# Reading the interface of a minibinder against a GNAT family protein

A tryptophan, set in a loop near several arginines, is the landmark of this site on a bacterial GNAT family protein. Every structure and binding outcome here is a computer prediction, and none has been measured.

Target sequence: MKHEIVLTRGDLTLRPLAPDDGPALRELVDAAMWAGNSAPLPVDGAAMSAHLAELIEREGTFAFAVEQGGELVGRTSLYDLVPGLRVEVGHTVYARRVWGTSVNPGCKLLLFGHAFEEWALERVALRCDHRNARSHAAIARLGATFEGTLRRFRPAADGTIADVDYFSVVREEWPAVRAGLEARLAA

Starting binder, a 65-residue minibinder: DDEFYEDFDELLKIYMEDPEEFIEKSKEFLEKHGKLELYEENGPFKEPVEFMKAFEDKYGIKLDY

Structure prediction before any mutation:
């Protein structure tokens, strides 16, 4: 859905995703990075713009372009919002050059802060393809609680039907999760 | 370094399949990549979260996204 949310920390900005981000985003990703998506990797920038337009129009979805120092480095979303109750964080991909930097923990700090502090939600969920051990470990490291593996839960980009690992952070856990993220960002 | 991160992804898969194997395999990973000093200072590592924290604190290299 269209939204006007802008979140900032230092040189990191999450701004509304736009279809015109498609060509730049397509240059940042490959098939391996796209594996967590349900649909195949868009073949070029125009196809990526069409994919982004579809994503942006989804009800309950707040899609963000991720910028560092004004340069597009990825995307992420708050999606499946149930007002006053819960939201999911996902649709996430980052340029390889920012892996292991402050970008991901910074994005999580901003998104969780918005969900728990601005929207006063009870729960934020995250998920990953069960085959994606790196995402599983990264989510666990946030202090999120592993809830289980949903078997045969969704199509994967490679044409298989993926099992999905689900995690959550609940409202009472946010202060500790926030402190952990802030400590990582200060280091 | 694609090999480093591929090896780390494999180490994480080992934990998901057999957590007891992670202890020895994390030491082997550190040795392969010239980081055995971390094991000597902070090991053994029973699970990835403590490993990642110790590794990043010592070397400044981030292991997740």
């Amino acid at each position: 859905m269209k939204h006007e949310i802008v979140l900032t920390r230092g040189d990191l900005t999450l701004r509304p995703l736009a279809p015109d981000d498609g060509p730049a985003l397509r240059e940042l990703v490959d098939a391996a990075m796209w594996a967590g998506n349900s649909a195949p990797l868009p073949v070029d920038g125009a196809a990526m713009s069409a994919h982004l337009a579809e994503l942006i129009e989804r009800e309950g979805t707040f899609a963000f372009a991720v910028e560092q120092g004004g340069e597009l480095v990825g995307r992420t979303s708050l999606y499946d919002l149930v007002p006053g109750l819960r939201v999911e964080v996902g649709h996430t991909v980052y340029a390889r050059r920012v892996w292991g930097t402050s970008v991901n923990p910074g994005c999580k700090l901003l998104l969780f802060g918005h969900a728990f502090e601005e929207w006063a939600l009870e729960r934020v969920a995250l998920r990953c393809d069960h085959r994606n051990a790196r995402s599983h470990a990264a989510i666990a490291r946030l202090g999120a609680t592993f809830e289980g593996t949903l078997r045969r839960f969704r199509p994967a980009a490679d044409g298989t039907i993926a099992d999905v690992d689900y995690f959550s952070v609940v409202r009472e856990e946010w202060p500790a999760v926030r402190a952990g993220l802030e400590a990582r960002l200060a280091a | 370094d694609d090999e480093f991160y591929e090896d780390f992804d494999e180490l994480l898969k080992i934990y998901m399949e057999d957590p007891e194997e992670f202890i020895e395999k994390s030491k082997e990973f550190l040795e392969k990549h010239g980081k055995l000093e971390l094991y000597e200072e902070n090991g053994p590592f029973k699970e990835p979260v403590e490993f990642m924290k110790a590794f990043e604190d010592k070397y400044g290299i981030k292991l997740d996204y």

Each round makes substitutions in the running best, initially the starting binder. Residues numbered up to 65 are the binder's, and all higher numbers are the target's.

1. Following leucine 12 to alanine, in the first helix, how does predicted binding compare with the running best? The starting binder has no reliable placement, so Leu12 has no known partners. The variant is predicted to bind far better and becomes the running best. Ala12 rests against the target's Ala133 and Arg134. A small side chain may help the helix settle here, though without an earlier pose the cause is uncertain.

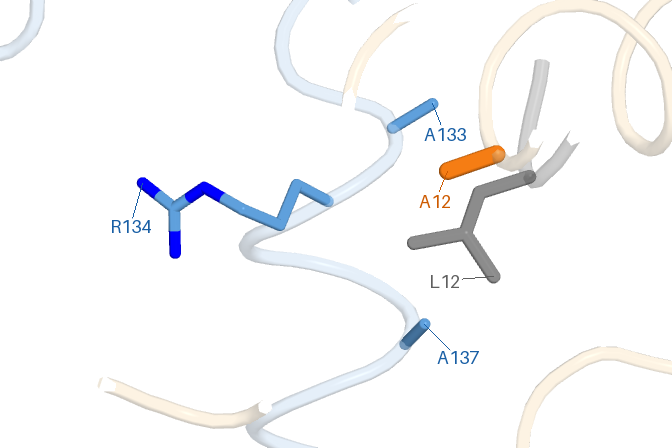
Leucine 12 to alanine near Ala133, Arg134 and Ala137, with the old side chain gray, the new one orange and target residues blue. Throughout, dashed lines are the polar contacts of just the one model drawn; the text goes by what most predictions agree on, which may be fewer bonds.

2. Would a variant with tyrosine 5 to phenylalanine, glutamate 47 to aspartate and lysine 62 to phenylalanine be preferred for engaging the target? Tyr5, in the first helix, packs against Trp99 and hydrogen-bonds to its backbone, while Glu47, in a loop, has no lasting contact. Lys62, in the tail loop, lies against Thr101, Ser102, Pro105 and Arg184 and shares a backbone hydrogen bond with Gly100. Yes, it is predicted to bind better, and all three substitutions are carried forward. Phe5 gives up its hydrogen bond but covers Trp99 and Gly100, Phe62 adds packing on Gly100, and Asp47 stays clear. Nonpolar rings plausibly suit this loop, but no single substitution can claim the gain.

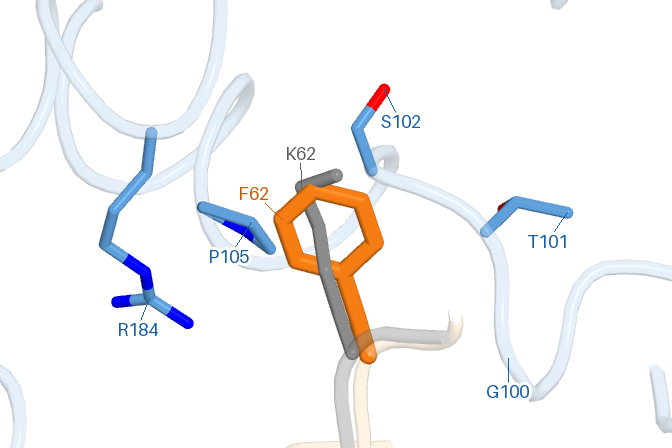
Lysine 62 to phenylalanine beside Gly100, Thr101, Ser102, Pro105 and Arg184.

3. Does the isoleucine 23 to serine variant retain less predicted affinity than the running best? Ile23, in the second helix, makes no steady contact with the target. No, computed affinity is about the same, and the running best stands. Ser23 is equally uninvolved, which probably explains the tolerance.

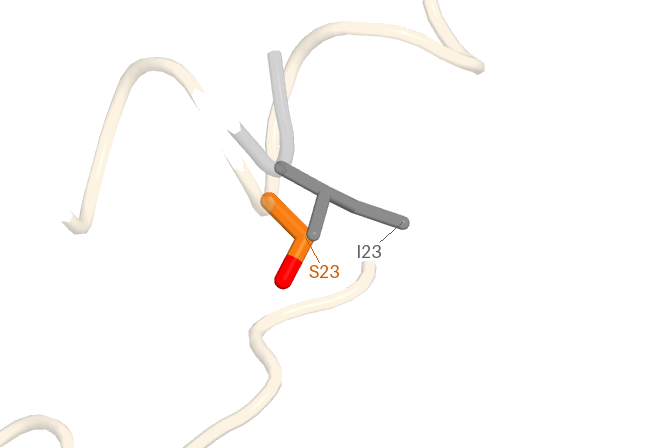
Isoleucine 23 to serine, with no target residue near enough to draw.

4. Do aspartate 2 to arginine, aspartate 9 to asparagine and glutamate 56 to glutamine make the binder stick better? In the first helix, Asp2 forms a salt bridge with Arg96, and Asp9 with Arg134. Glu56, in the fourth helix, pairs with Arg141 and Arg184. No, predicted binding is far worse, and the set is dropped. The variant has no dependable pose. Neutralizing or reversing acids that face arginines is the likely cause, although their shares cannot be separated.

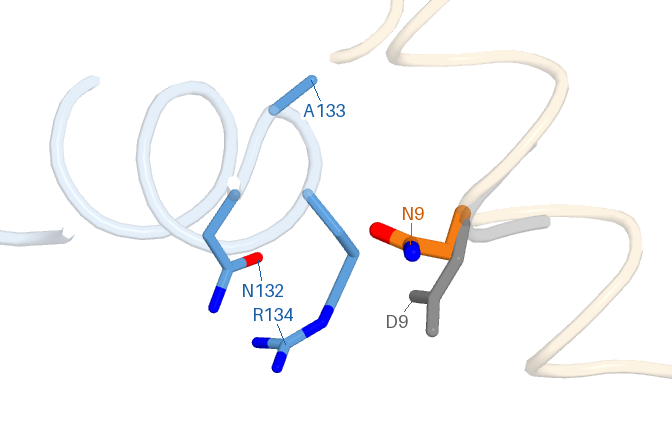
Aspartate 9 to asparagine, overlaid on the earlier design's pose, near Asn132, Ala133 and Arg134.

5. How does the binder compare after aspartate 57 to alanine? Asp57 adjoins Glu56 in the fourth helix but has no regular target partner. It is predicted to bind comparably, so the running best stays. Ala57 has no partner either, suggesting that an acid matters for what it reaches more than for overall charge.

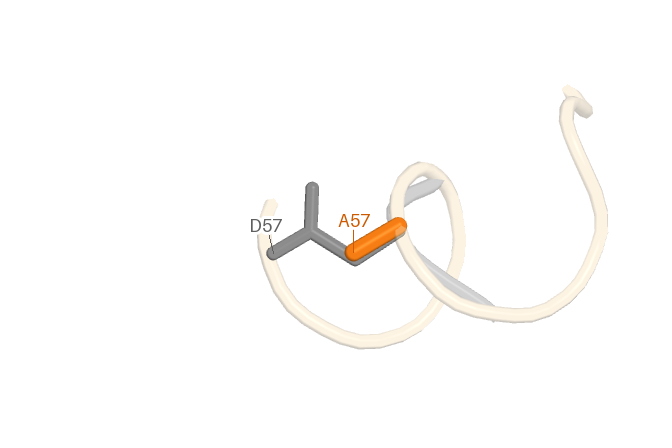
Aspartate 57 to alanine, with no target residue in drawing range.

6. Would lysine 13 to tyrosine, lysine 53 to glutamate and tyrosine 65 to asparagine be preferred together? Lys13, in the first helix, touches Ala133, and Lys53, in the fourth, touches Arg141. Tyr65, the last residue, lies against Trp99 and Arg134. No, the running best is predicted to bind better and is kept. Tyr13 only grazes Arg131 and Ala133, and Glu53 meets Arg141 without a salt bridge. Asn65 keeps Trp99 and hydrogen-bonds with Gly100 and Arg134, but no longer packs on the latter, while Val49 leaves Ala140. Weaker packing may be responsible, though no one substitution is singled out.

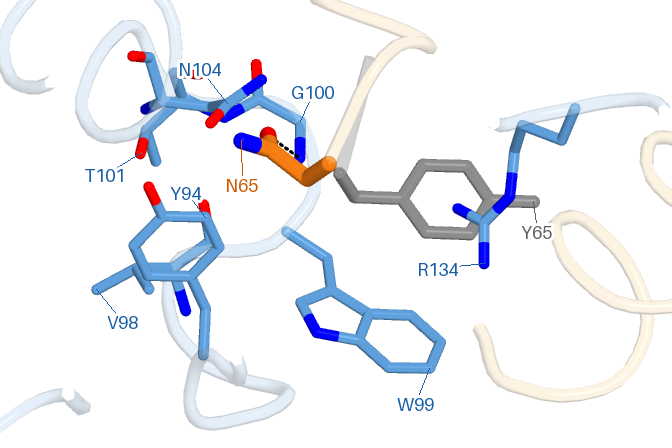
Tyrosine 65 to asparagine among Trp99, Gly100, Thr101, Asn104 and Arg134.

7. Does a variant with aspartate 1 to serine, aspartate 2 to glutamate and phenylalanine 4 to leucine retain less affinity? Of these N-terminal residues, only Asp2 engages the target, through Arg96. No, predicted affinity is much the same, and none is adopted. Glu2 preserves the salt bridge and adds packing on Arg96, while Ser1 and Leu4 remain free. Elsewhere, Ala12 loses Arg134 and Lys53 nears the like charge of Arg141. Either acid seems to serve at position 2.

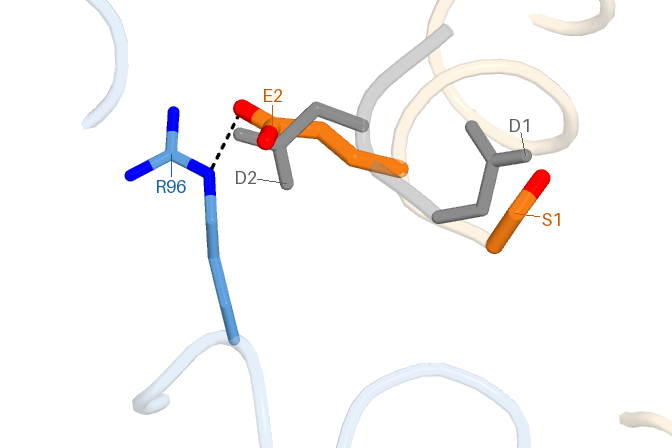
Aspartate 2 to glutamate and aspartate 1 to serine, with Arg96.

8. Do alanine 12 to glycine, methionine 16 to tryptophan and lysine 53 to arginine improve binding? Ala12 sits on Ala133 and Arg134, Met16 on Ala133 a helical turn later, and Lys53 on Arg141. No, modelled binding is far worse, and all are discarded. Trp16 spreads over His130, Arg131, Ala133 and His136 and hydrogen-bonds to the His130 backbone, but Gly12 scarcely reaches Ala133. Arg53 puts positive charge close to Arg141, and packing by Lys13, Val49 and Glu56 thins. A glycine-loosened helix, a bulky ring or charge repulsion could each contribute.

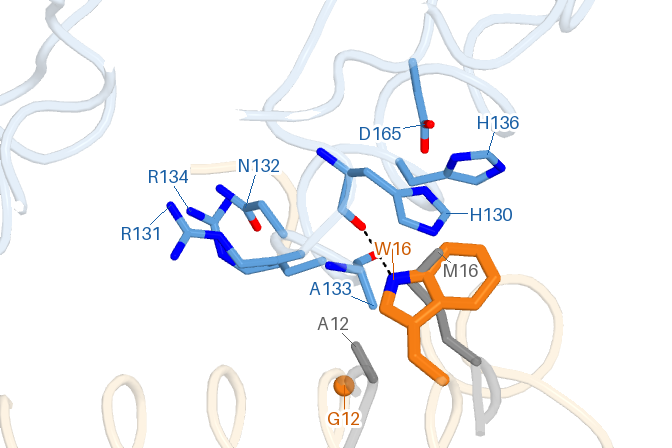
Methionine 16 to tryptophan and alanine 12 to glycine near His130, Arg131, Ala133, Arg134 and His136.

9. Following isoleucine 61 to asparagine, how does the binder compare? Ile61, in the tail loop, packs against Gly100. It is predicted to bind far worse, and Ile61 stays. Asn61 hardly meets Gly100, and Glu56 loses its packing on Arg184, although Tyr65 gains a hydrogen bond to Arg134. Glycine leaves backbone exposed, and a branched nonpolar side chain probably covers it and steadies the tail better than an amide does.

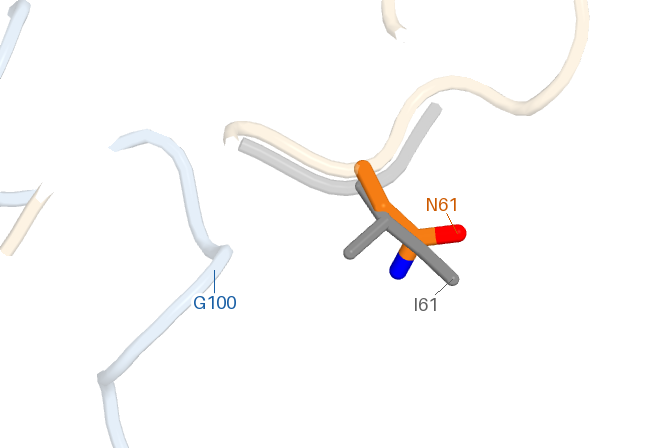
Isoleucine 61 to asparagine beside Gly100.

10. Would alanine 12 to leucine, isoleucine 14 to threonine and asparagine 42 to glutamate be preferred? Ala12 contacts Ala133 and Arg134, whereas Ile14, in the first helix, and Asn42, in the third, have no steady partners. No, neither design is predicted to bind better, so the running best remains. Leu12 also reaches Ala137, and Thr14 and Glu42 stay clear. Asp64 gains packing on Arg141 and Lys53 nears its charge, while Phe8, Lys13 and Pro48 lose contacts. Leucine evidently fits in this background, so simple crowding cannot fully explain the first round.

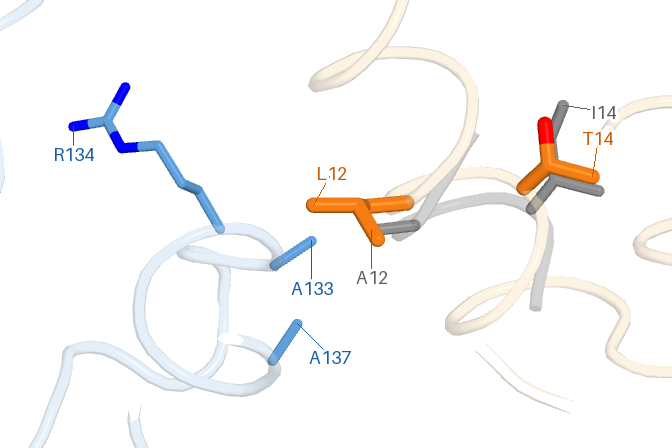
Alanine 12 to leucine and isoleucine 14 to threonine, with Ala133, Arg134 and Ala137.

11. Does the phenylalanine 62 to histidine variant retain less affinity? Phe62 lies across Gly100, Thr101, Ser102, Pro105 and Arg184, with a backbone hydrogen bond to Gly100. Yes, it is predicted to retain less, and is set aside. His62 keeps everything except the packing on Gly100. The smaller, more polar ring probably fills this surface less well.

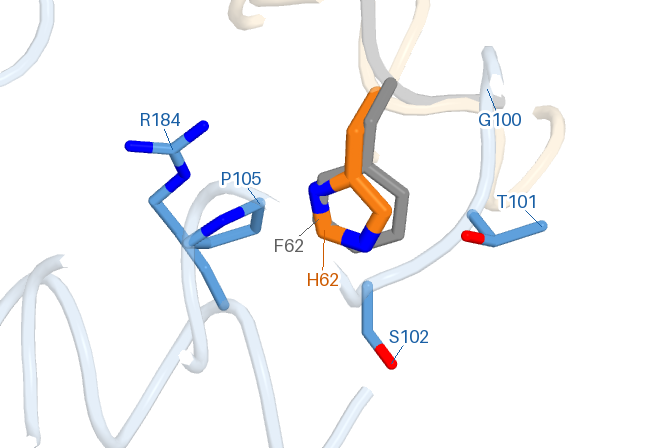
Phenylalanine 62 to histidine against Gly100, Thr101, Ser102, Pro105 and Arg184.

12. Does asparagine 42 to valine make the binder stick better? Asn42, in the third helix, has no persistent target contact. No, predicted binding stays roughly where it was, as does the running best. Val42 also misses the target, so its nonpolar surface presumably has nothing there to cover.

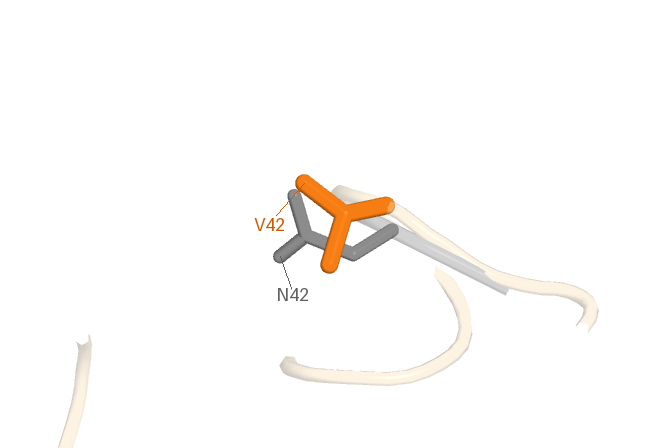
Asparagine 42 to valine, with no target residue close enough to show.

13. How does the binder compare after phenylalanine 8 to tyrosine, phenylalanine 62 to leucine and tyrosine 65 to isoleucine? Phe8, in the first helix, leans on Arg134, Phe62 spans the Gly100 loop and Arg184, and Tyr65 touches Trp99 and Arg134. It is predicted to bind far worse and is not kept. Tyr8 and Ile65 hold the same partners, but Leu62 stops packing on Gly100 and Arg184. The Asp2 salt bridge goes, as do contacts from Ala12 and Met52. Losing the tail's flat rings may be the cause, though the substitutions are not isolated.

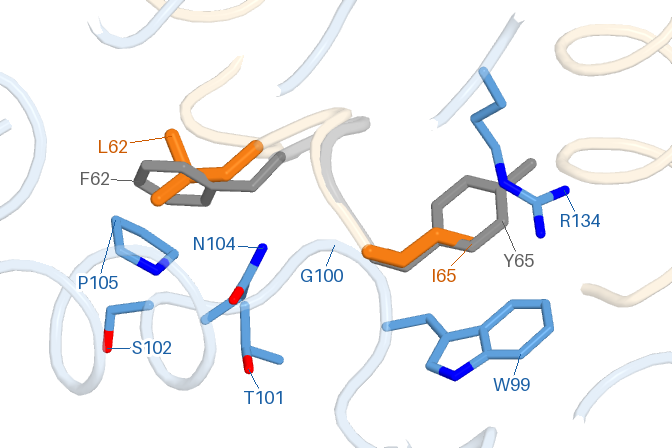
Phenylalanine 62 to leucine and tyrosine 65 to isoleucine near Trp99, Gly100, Pro105 and Arg134.

14. Would phenylalanine 5 to leucine, glutamate 56 to methionine and phenylalanine 62 to glutamine be preferred? Phe5 and Phe62 both pack on the loop around Gly100, and Glu56 bridges Arg141 and Arg184. No, the running best is predicted to bind far better and stays. The variant cannot be placed with confidence. Removing both rings and the acid probably weakens several anchors at once.

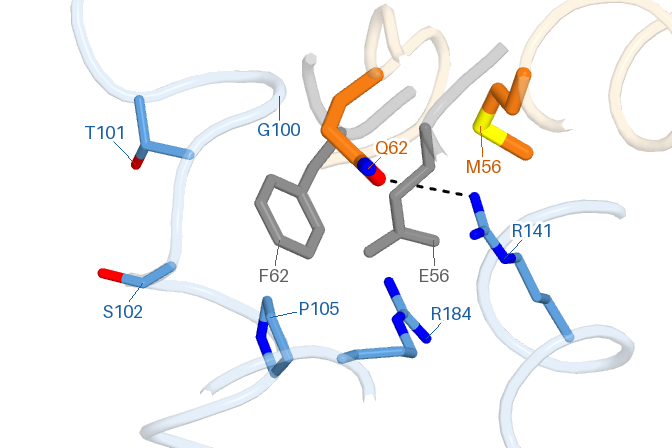
Phenylalanine 62 to glutamine and glutamate 56 to methionine, with Gly100, Pro105, Arg141 and Arg184.

15. Does the valine 49 to leucine variant retain less affinity? Val49, in the fourth helix, nestles against Ala137, Ala140 and Arg141. Yes, computed affinity is lower, and Val49 is kept. Leu49 loses Ala137, as does Pro48, while Lys13 leaves Ala133 and Asp2 parts from Arg96. The longer side chain may prop the binder away from this alanine-rich helix.

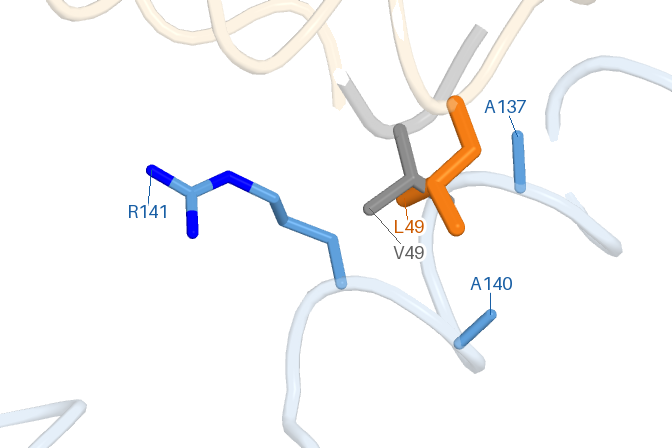
Valine 49 to leucine beside Ala137, Ala140 and Arg141.

16. Do methionine 52 to glutamine, phenylalanine 62 to tyrosine and leucine 63 to isoleucine improve binding? Met52, in the fourth helix, covers Ala137, Ala138 and Arg141. In the tail, Phe62 spans the Gly100 loop and Arg184, and Leu63 just brushes Arg134. No, predicted binding is far worse, and the set is dropped. No trustworthy pose emerges. New polar groups at packed positions are a plausible cause, but the blame cannot be divided.

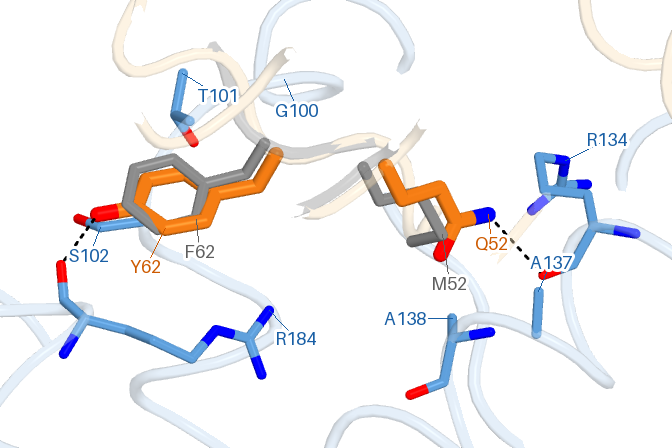
Phenylalanine 62 to tyrosine and methionine 52 to glutamine near Gly100, Ala137, Ala138 and Arg184.

17. Following tyrosine 65 to glutamine, how does the binder compare? Tyr65 rests against Trp99 and Arg134. It is predicted to bind worse, so Tyr65 stays. Gln65 keeps Trp99 and hydrogen-bonds to the Thr101 backbone and, through its own backbone, to Arg134. Neither it nor Ala12 now packs on Arg134. As with asparagine earlier, new hydrogen bonds seem a poor trade for the ring.

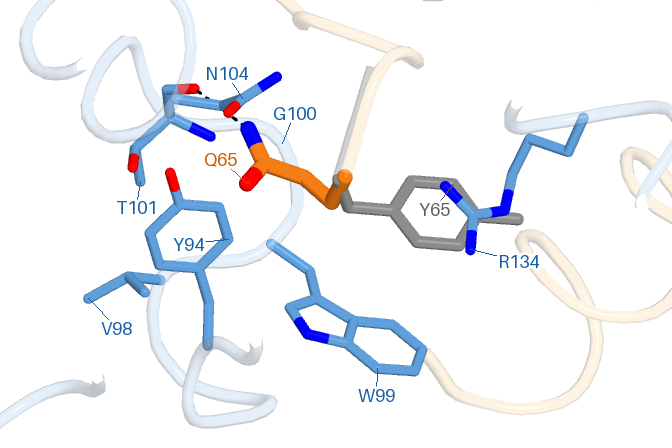
Tyrosine 65 to glutamine among Trp99, Gly100, Thr101, Asn104 and Arg134.

18. Would the aspartate 9 to phenylalanine variant be preferred? Asp9, in the first helix, forms a salt bridge with Arg134. No, the running best is predicted to bind far better and is retained. Phe9 packs against Asn132 and Arg134 but cannot pair with the charge, and Asp2 and Lys13 lose their partners too. This lone substitution suggests that the acid helps hold the whole helix in place.

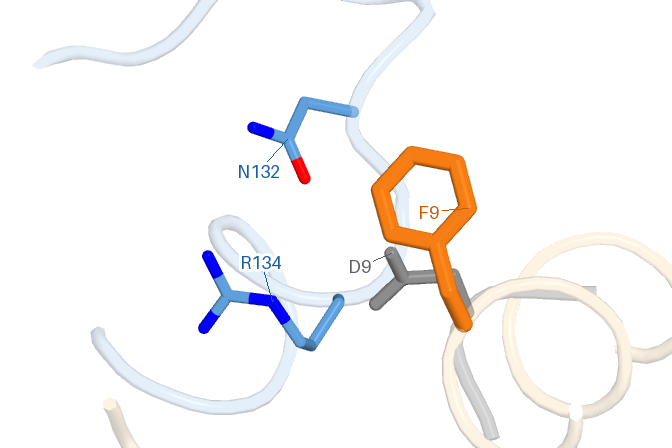
Aspartate 9 to phenylalanine beside Asn132 and Arg134.

The best design overall comes from round 2 and carries Phe5, Ala12, Asp47 and Phe62. It has a confidently modelled interface and is predicted to bind far better than the start.

Final binder: DDEFFEDFDELAKIYMEDPEEFIEKSKEFLEKHGKLELYEENGPFKDPVEFMKAFEDKYGIFLDY

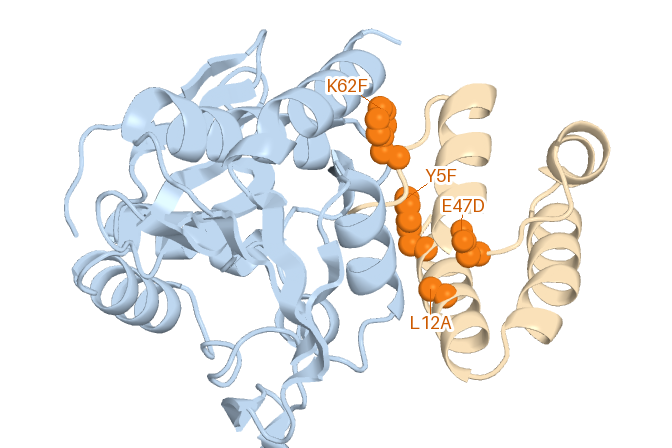
The final complex, with the target pale blue, the binder pale orange and side chains that differ from the start as orange spheres.

The predictions favor acids facing the target's arginines, most clearly Asp9 at Arg134. Asp2 or Glu2 meets Arg96, Glu56 meets Arg141 and Arg184, and Asp64, never varied, also pairs with Arg184. The loop around Trp99 and Gly100 favors nonpolar and aromatic cover from Ile61, Phe62 and Tyr65, with Phe5 alongside. The alanine-rich target helix suits compact nonpolar residues such as Ala12 and Val49, supported by Met52, although leucine at 12 is tolerated in one background. Positions 23, 42 and 57 appear permissive. The predictions argue against removing the paired acids, making positions 61 or 62 more polar, trading the Tyr65 ring for an amide, or lengthening Val49.